# Tuning a minibinder along a strand edge of AsnC

The binder covered an exposed β-strand edge and the neighbouring, partly hydrophobic helical face of the regulatory protein AsnC from Haemophilus influenzae.

Target sequence: MHNIDSLDQKILRVLTKDARTPYAEMAKNFGVSPGTIHVRVEKMRQSGIIKGTKVIIDERKLGYDVCCFIGIILKSAKDYEKVIKKLESFDEVVEAYYTTGNYSIFLKVMTHTIAELHSVLATKIQLIDEIQSTETLISMQNPILRDIKP

Starting minibinder, 94 residues: GRKPKSKRPPYVSLRWNRDEHGSPAGDAAFLATLSVLFQVHGLYQRHEAARTREERQRLFAEAQRLLDGNPAALEILADVLAYMRDAAELPDDD

Structure prediction before any mutation:
Amino acid sequence: MHNIDSLDQKILRVLTKDARTPYAEMAKNFGVSPGTIHVRVEKMRQSGIIKGTKVIIDERKLGYDVCCFIGIILKSAKDYEKVIKKLESFDEVVEAYYTTGNYSIFLKVMTHTIAELHSVLATKIQLIDEIQSTETLISMQNPILRDIKP
Amino acid sequence: GRKPKSKRPPYVSLRWNRDEHGSPAGDAAFLATLSVLFQVHGLYQRHEAARTREERQRLFAEAQRLLDGNPAALEILADVLAYMRDAAELPDDD
């Protein structure tokens, strides 16, 4: 499962920066054939290390001007599965984590407007009876956003 | 020179608790405060991008008016408001 070598690692580092990098370019730079690159990429795809590709979007340019994090304290830890399933149905919830510490669940929420955030809080999240309390943290800046370095 | 950038508000958050805020009045107050926090955040972002003293002063005055109308929000954003006041006195950008 974790059997990647230094060539695989070099390939991943290139593709995580630019998934459109031609295999011939990588082959030239790494001193191997393009067929070798192809085989390595396909093996990593088959093993699930490479799950696919997608575009990276600037959400603010699409009008998502509101970003916040919400820490959730549940009435009981047993309710986690029920609550996460309800939260999953809300499009405005873009990330959710089951955490140790003061919160049971930590969310990232994005909306176009403050009015939409109000609606999400008042008519979706706060209506889940299993939630005892929330703490809403306003995202002031996002100065570091990057992938891991393979 | 220039005034230093003031403190970030690293703990700008608003709590909601079902026992405390589960009434209609408590829910309304919570949401009103949240709205003011986000409005002032937007003014702060525009204030940071403003290139003239006049524009920074206008944005500060608007933020002050909103916060004067919501004591809970003012308590949370006092440092942001103080930063905006100080920065609003800087000269126009070069």

All structures and effects here came from comparing computed models of the complex, with nothing measured.

Initially, binder L14, W16 and R18 paired through their backbones with target T136, T134 and Q132. The binder's first helix set L31 against target H118, F38 among target V66, I114, L117 and I138, and H41 beside target M140. Each round mutated the template, meaning the best binder so far.

## Round 1

Q39E and D79E were together expected to help, and became part of the template. Position 39 lost a marginal contact with target I114, while position 79 had no steady partner before or after. The contacts did not explain the gain.

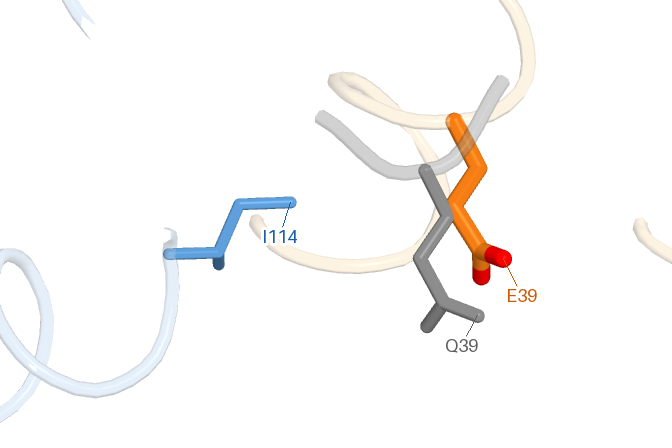
Q39E near target I114, with the old side chain gray, the new one orange and target residues blue. These views use one predicted model apiece and draw its polar contacts as dashes; some don't hold up in repeat predictions, and the text doesn't count them.

## Round 2

D19E with F30Y was predicted to destabilize the complex and was dropped. The longer acid at 19 lost its hydrogen bond to target Q132, and ring 30 traded packing against target L121 for a hydrogen bond to T136. Either change could have been responsible.

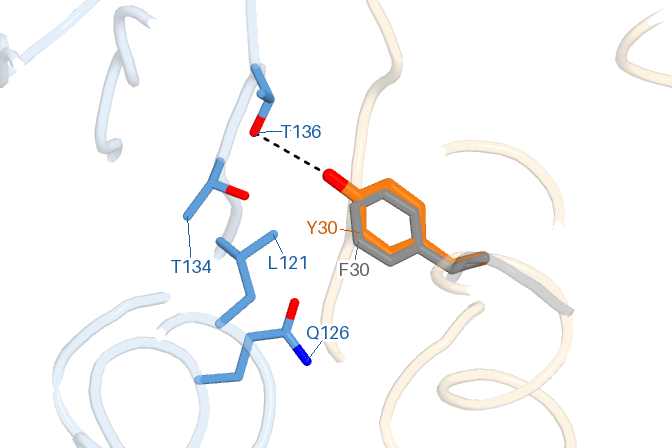
F30Y among target L121, Q126, T134 and T136.

## Round 3

D27Y and L31N were expected to hurt, so the template stood. Y27 gained hydrogen bonds to the target backbone at H118 and A122, and N31 still touched H118. Placing an amide where leucine had covered the target helix may have outweighed those new bonds.

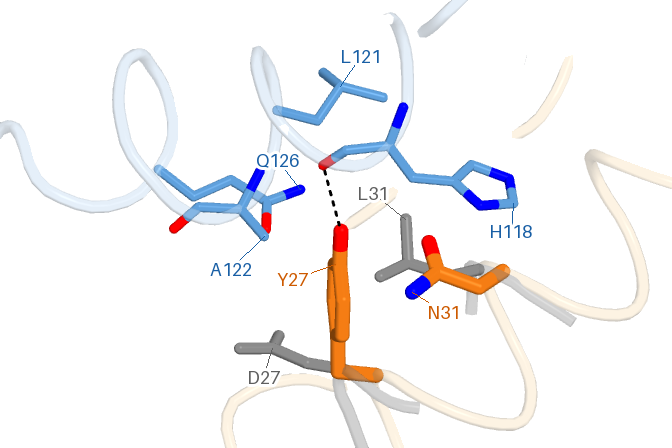
D27Y and L31N beside target H118, L121, A122 and Q126.

## Round 4

Y11F alone was predicted to stabilize the complex and was kept. Both rings lay against target M140. The only chemical difference was the hydroxyl, which perhaps cost something to desolvate beside a methionine without earning a hydrogen bond to the target.

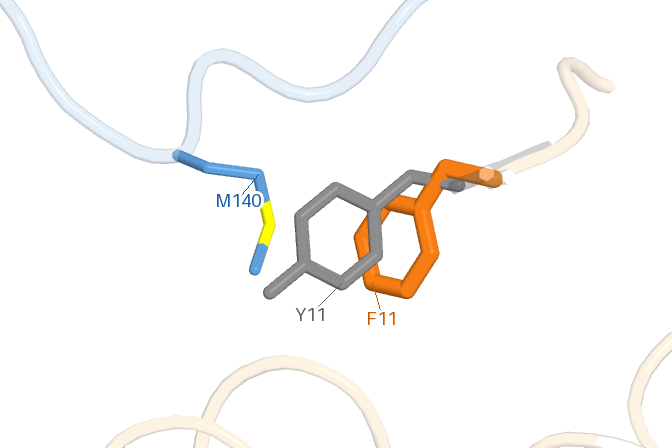
Y11F beside target M140.

## Round 5

The pair L31T and H41W was expected to hurt and was discarded. W41 kept target I138 and M140 and also reached I114. T31 hydrogen-bonded to target H118 but lost leucine's contact with L121, again suggesting that a small polar residue suited this spot poorly.

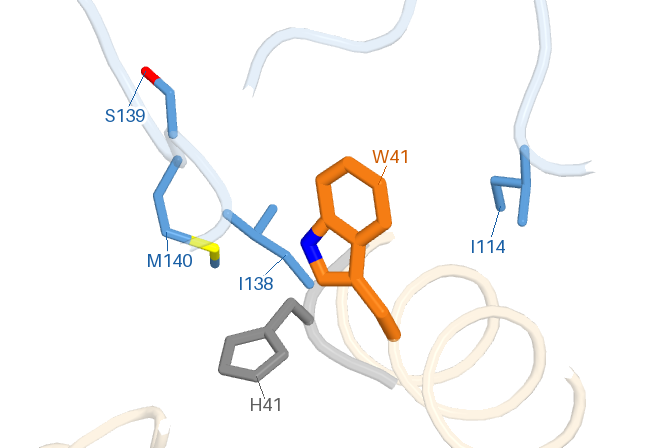
H41W with target I114, I138, S139 and M140.

## Round 6

P10T, F30Y, H41Q and Q45R were jointly predicted to stabilize the complex, and all entered the template. T10, which unlike proline has a backbone NH, formed a main-chain hydrogen bond with target M140. Y30 bonded to target T136 and Q41 to the S139 backbone, while R45 gave up glutamine's bond to M140. Longer backbone pairing was a plausible cause, though no mutation was isolated.

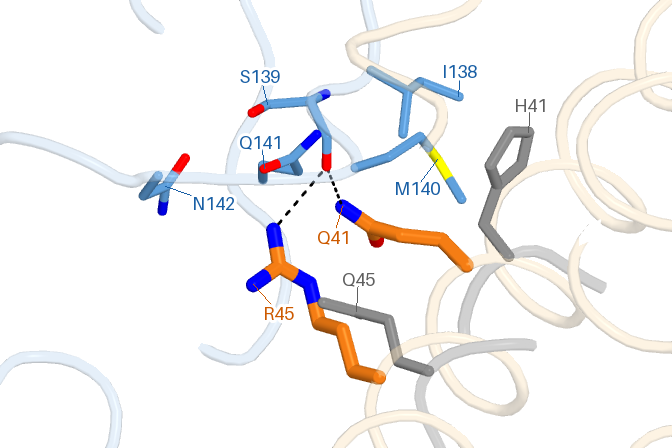
H41Q and Q45R along target I138 to N142.

## Round 7

F11W was predicted to make little difference, so F11 stayed. In this template either ring rested on target L137, and the larger indole found no additional partner.

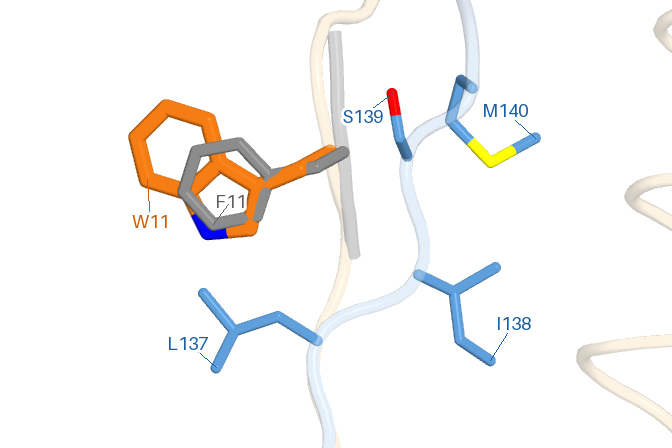
F11W beside target L137 to M140.

## Round 8

T10E with Q41E was expected neither to help nor to hurt, and was not adopted. E10 preserved the main-chain bond to target M140, as one would anticipate for a backbone interaction. E41 lost the bond to target S139 but still covered I138 and M140.

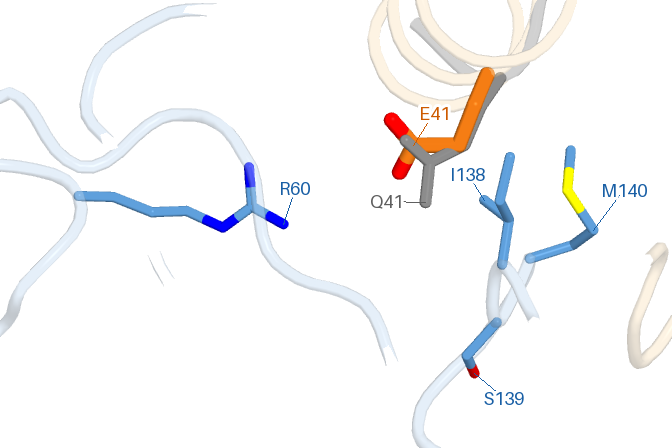
Q41E with target R60, I138, S139 and M140.

## Round 9

N17R and F38E left predicted stability about the same, and the template was unchanged. E38 surrendered most of phenylalanine's hydrophobic contacts but hydrogen-bonded to the backbone of target I114 and A115, while R17 added contact with target Q132. These gains may have offset a loss that looked costly.

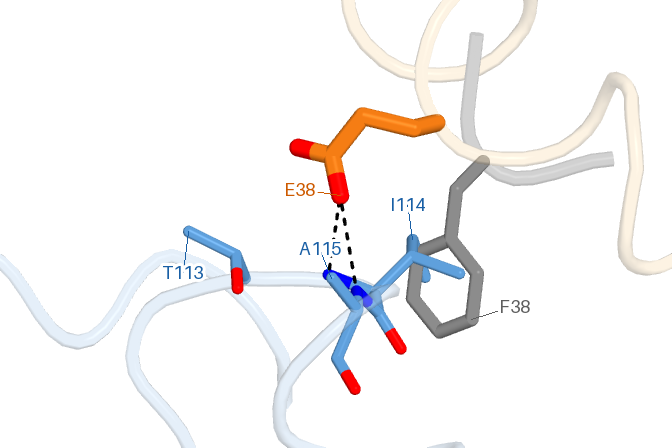
F38E near target T113, I114 and A115, with the old binder laid onto the new pose.

## Round 10

W16Y and N17H were predicted to destabilize the complex severely and were rejected. Y16 retained backbone pairing with target T134 and gained a bond to Q126, but neither new residue sat firmly against target S133 as its predecessor had. The broad indole probably covered this junction of strand and helix better.

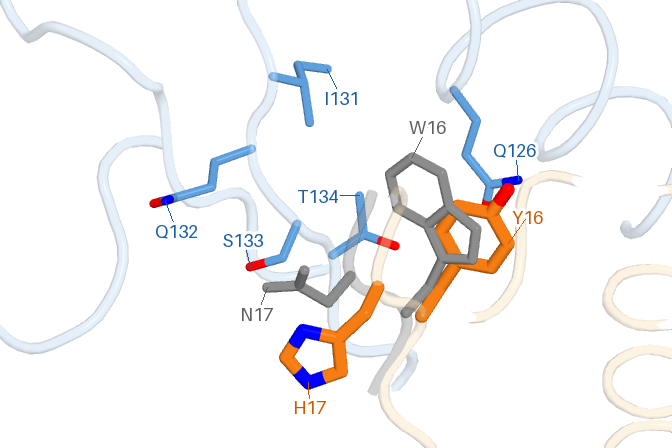
W16Y and N17H with target Q126 and I131 to T134.

## Round 11

Together, R8N, P9M, N17E and L34V were expected to hurt, and none was kept. Binder positions 8 and 9 largely released target M140 and Q141, and the shorter V34 no longer reached target T136. E17 still met target S133, making the loop and helix changes likelier culprits.

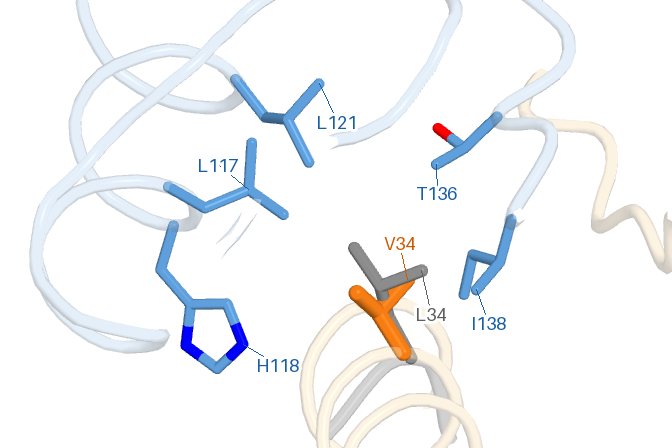
L34V among target L117, H118, L121, T136 and I138.

## Round 12

A slight destabilization was predicted for S35E, so serine remained. Both side chains only grazed target I114, but binder Y30 and L31 lost their hydrogen bonds to target T136 and H118. The larger, charged residue may have nudged the binder helix.

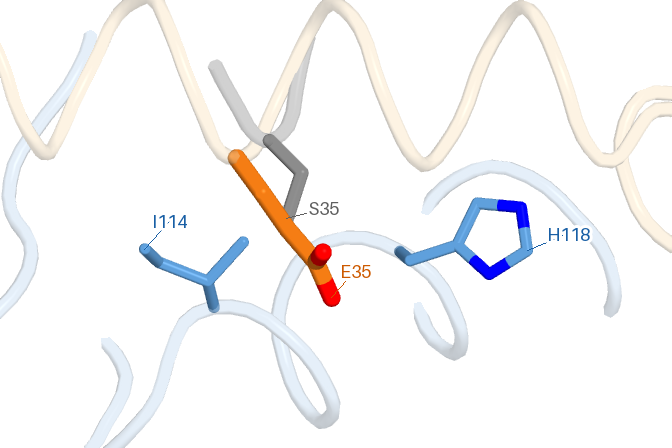
S35E near target I114 and H118.

## Round 13

P9S, F11I, R15H and D19R were expected to hurt as a group and were set aside. S9 lost proline's hold on target M140 and Q141, and R19 lost the bond to target Q132. New contacts from I11 to target S139 and from H15 to the target T134 backbone apparently did not compensate.

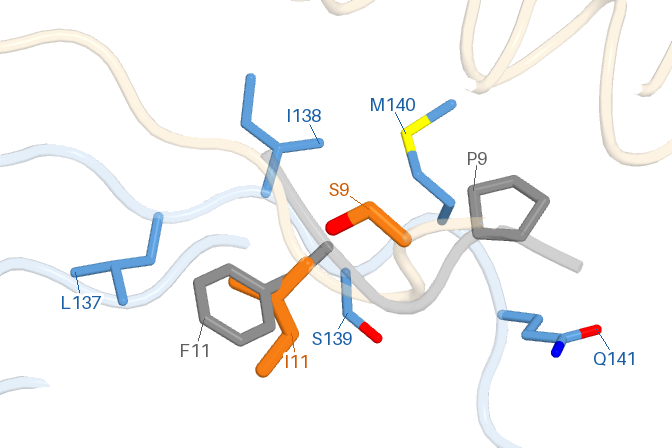
F11I and P9S along target L137 to Q141.

## Round 14

L34T with R45Y was predicted to destabilize the complex greatly, leaving the template as it was. T34 lost leucine's contact with target T136, as valine had. Y45 gained contacts with target R60, S139 and M140, so the visible loss lay at 34, although the tyrosine could not be cleared.

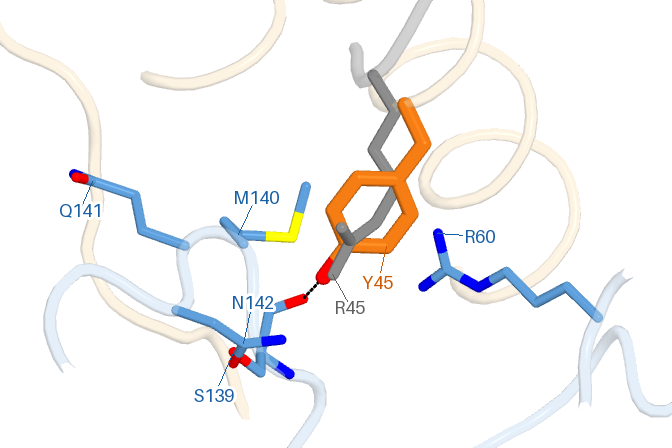
R45Y with target R60 and S139 to N142.

## Round 15

No appreciable effect was expected from L37M, and leucine was retained. Both side chains leaned on target I138, which seemed content with either hydrophobic partner.

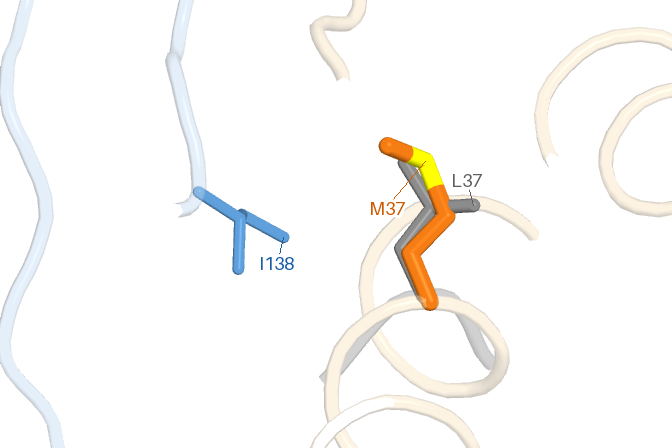
L37M against target I138.

## Round 16

R8K and L31F were predicted to stabilize the complex and were carried forward. K8 touched target Q141 just as arginine had, whereas F31 spread across target H118, L121 and A122. Wider nonpolar coverage was the likelier explanation, consistent with the setbacks involving N31 and T31, though F31 was never tested alone.

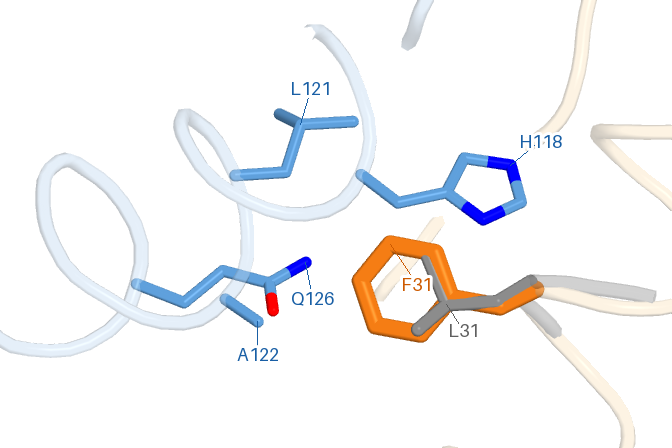
L31F with target H118, L121, A122 and Q126.

## Round 17

K8L and Y30I were expected to hurt badly and were dropped. Residue 8 moved from target Q141 to M140, and I30 lost even tyrosine's glancing contacts. The binder shifted its pose, and P9 and T10 lost their backbone bonds to the target. Which mutation drove the movement was unclear.

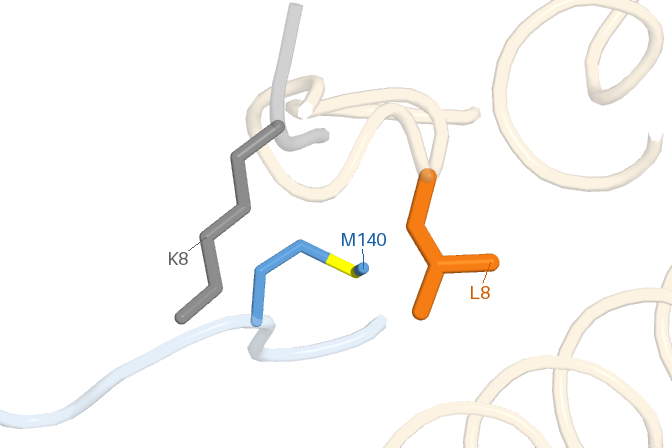
K8L near target M140, with the old binder laid onto the new pose.

## Round 18

For T10I, S13Q, W16H and R45Y the prediction was a large destabilization, and the template stood. I10 and Q13 kept hydrogen bonds to target M140 and E135, and Y45 again engaged target S139 and M140. H16, like Y16 earlier, bonded to target Q126 but lost S133. That pointed to the missing indole, although R45Y had also accompanied an earlier large setback.

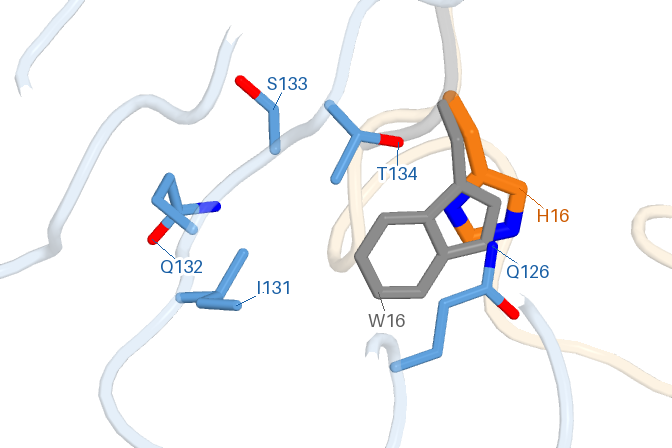
W16H with target Q126 and I131 to T134.

## Round 19

R15H with S35E was expected to hurt slightly and was not kept. Where the old residues had made only faint contact, H15 hydrogen-bonded to target E135 and E35 settled against target I114. These gains did not explain the outcome, which resembled that of S35E alone.

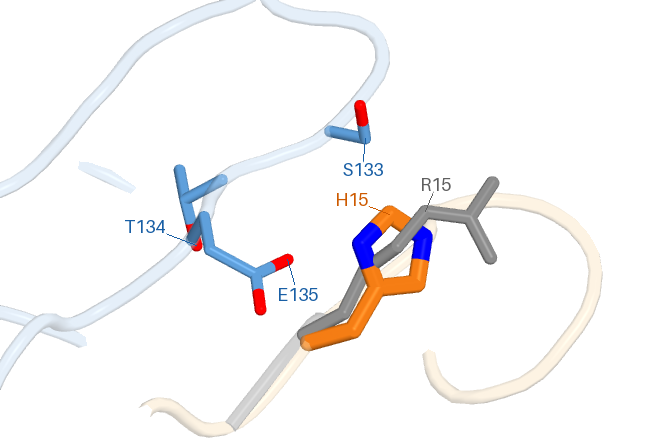
R15H beside target S133, T134 and E135.

## The final design and what AsnC wants

The best design came from round 16 and was predicted to form a far more stable complex than the starting binder, with a confidently modelled interface. It carried R8K, P10T, Y11F, F30Y, L31F, Q39E, H41Q, Q45R and D79E.

Final sequence: GRKPKSKKPTFVSLRWNRDEHGSPAGDAAYFATLSVLFEVQGLYRRHEAARTREERQRLFAEAQRLLDGNPAALEILAEVLAYMRDAAELPDDD

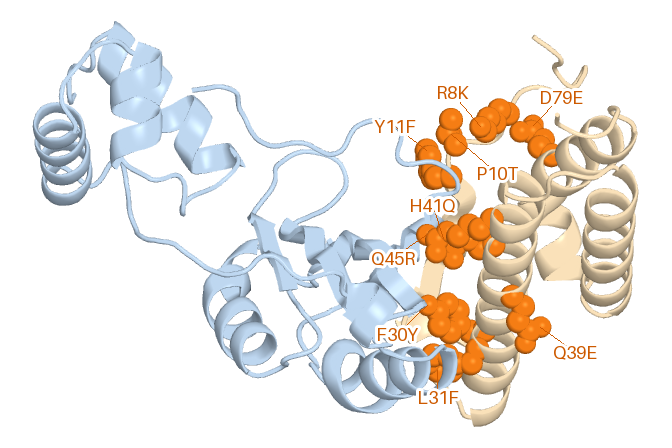
The final complex, with the target pale blue, the binder pale orange and side chains that differ from the start as orange spheres.

The predictions favored a binder that paired its backbone along target Q132 to M140, through positions 10, 12, 14, 16 and 18. Around that ladder they favored P9 against target M140, a nonpolar aromatic at 11 over target L137, tryptophan at 16 across target Q126 and S133, and aspartate at 19 bonded to target Q132.

On the binder helix, they favored phenylalanine at 31 over target H118, L121 and A122, leucine at 34 against target T136, and leucine or methionine at 37 against target I138, with Q41 nearby. F38 occupied a broad hydrophobic patch, yet glutamate was tolerated there alongside N17R.

The models argued against smaller rings at 16, small polar residues at 31, short β-branched residues at 34, tyrosine at 45, replacement of P9, the K8L and Y30I pair and, mildly, glutamate at 35. Most of these preferences were inferred from combined mutations. Across them, an added hydrogen bond seldom rescued predicted stability when close packing had been lost.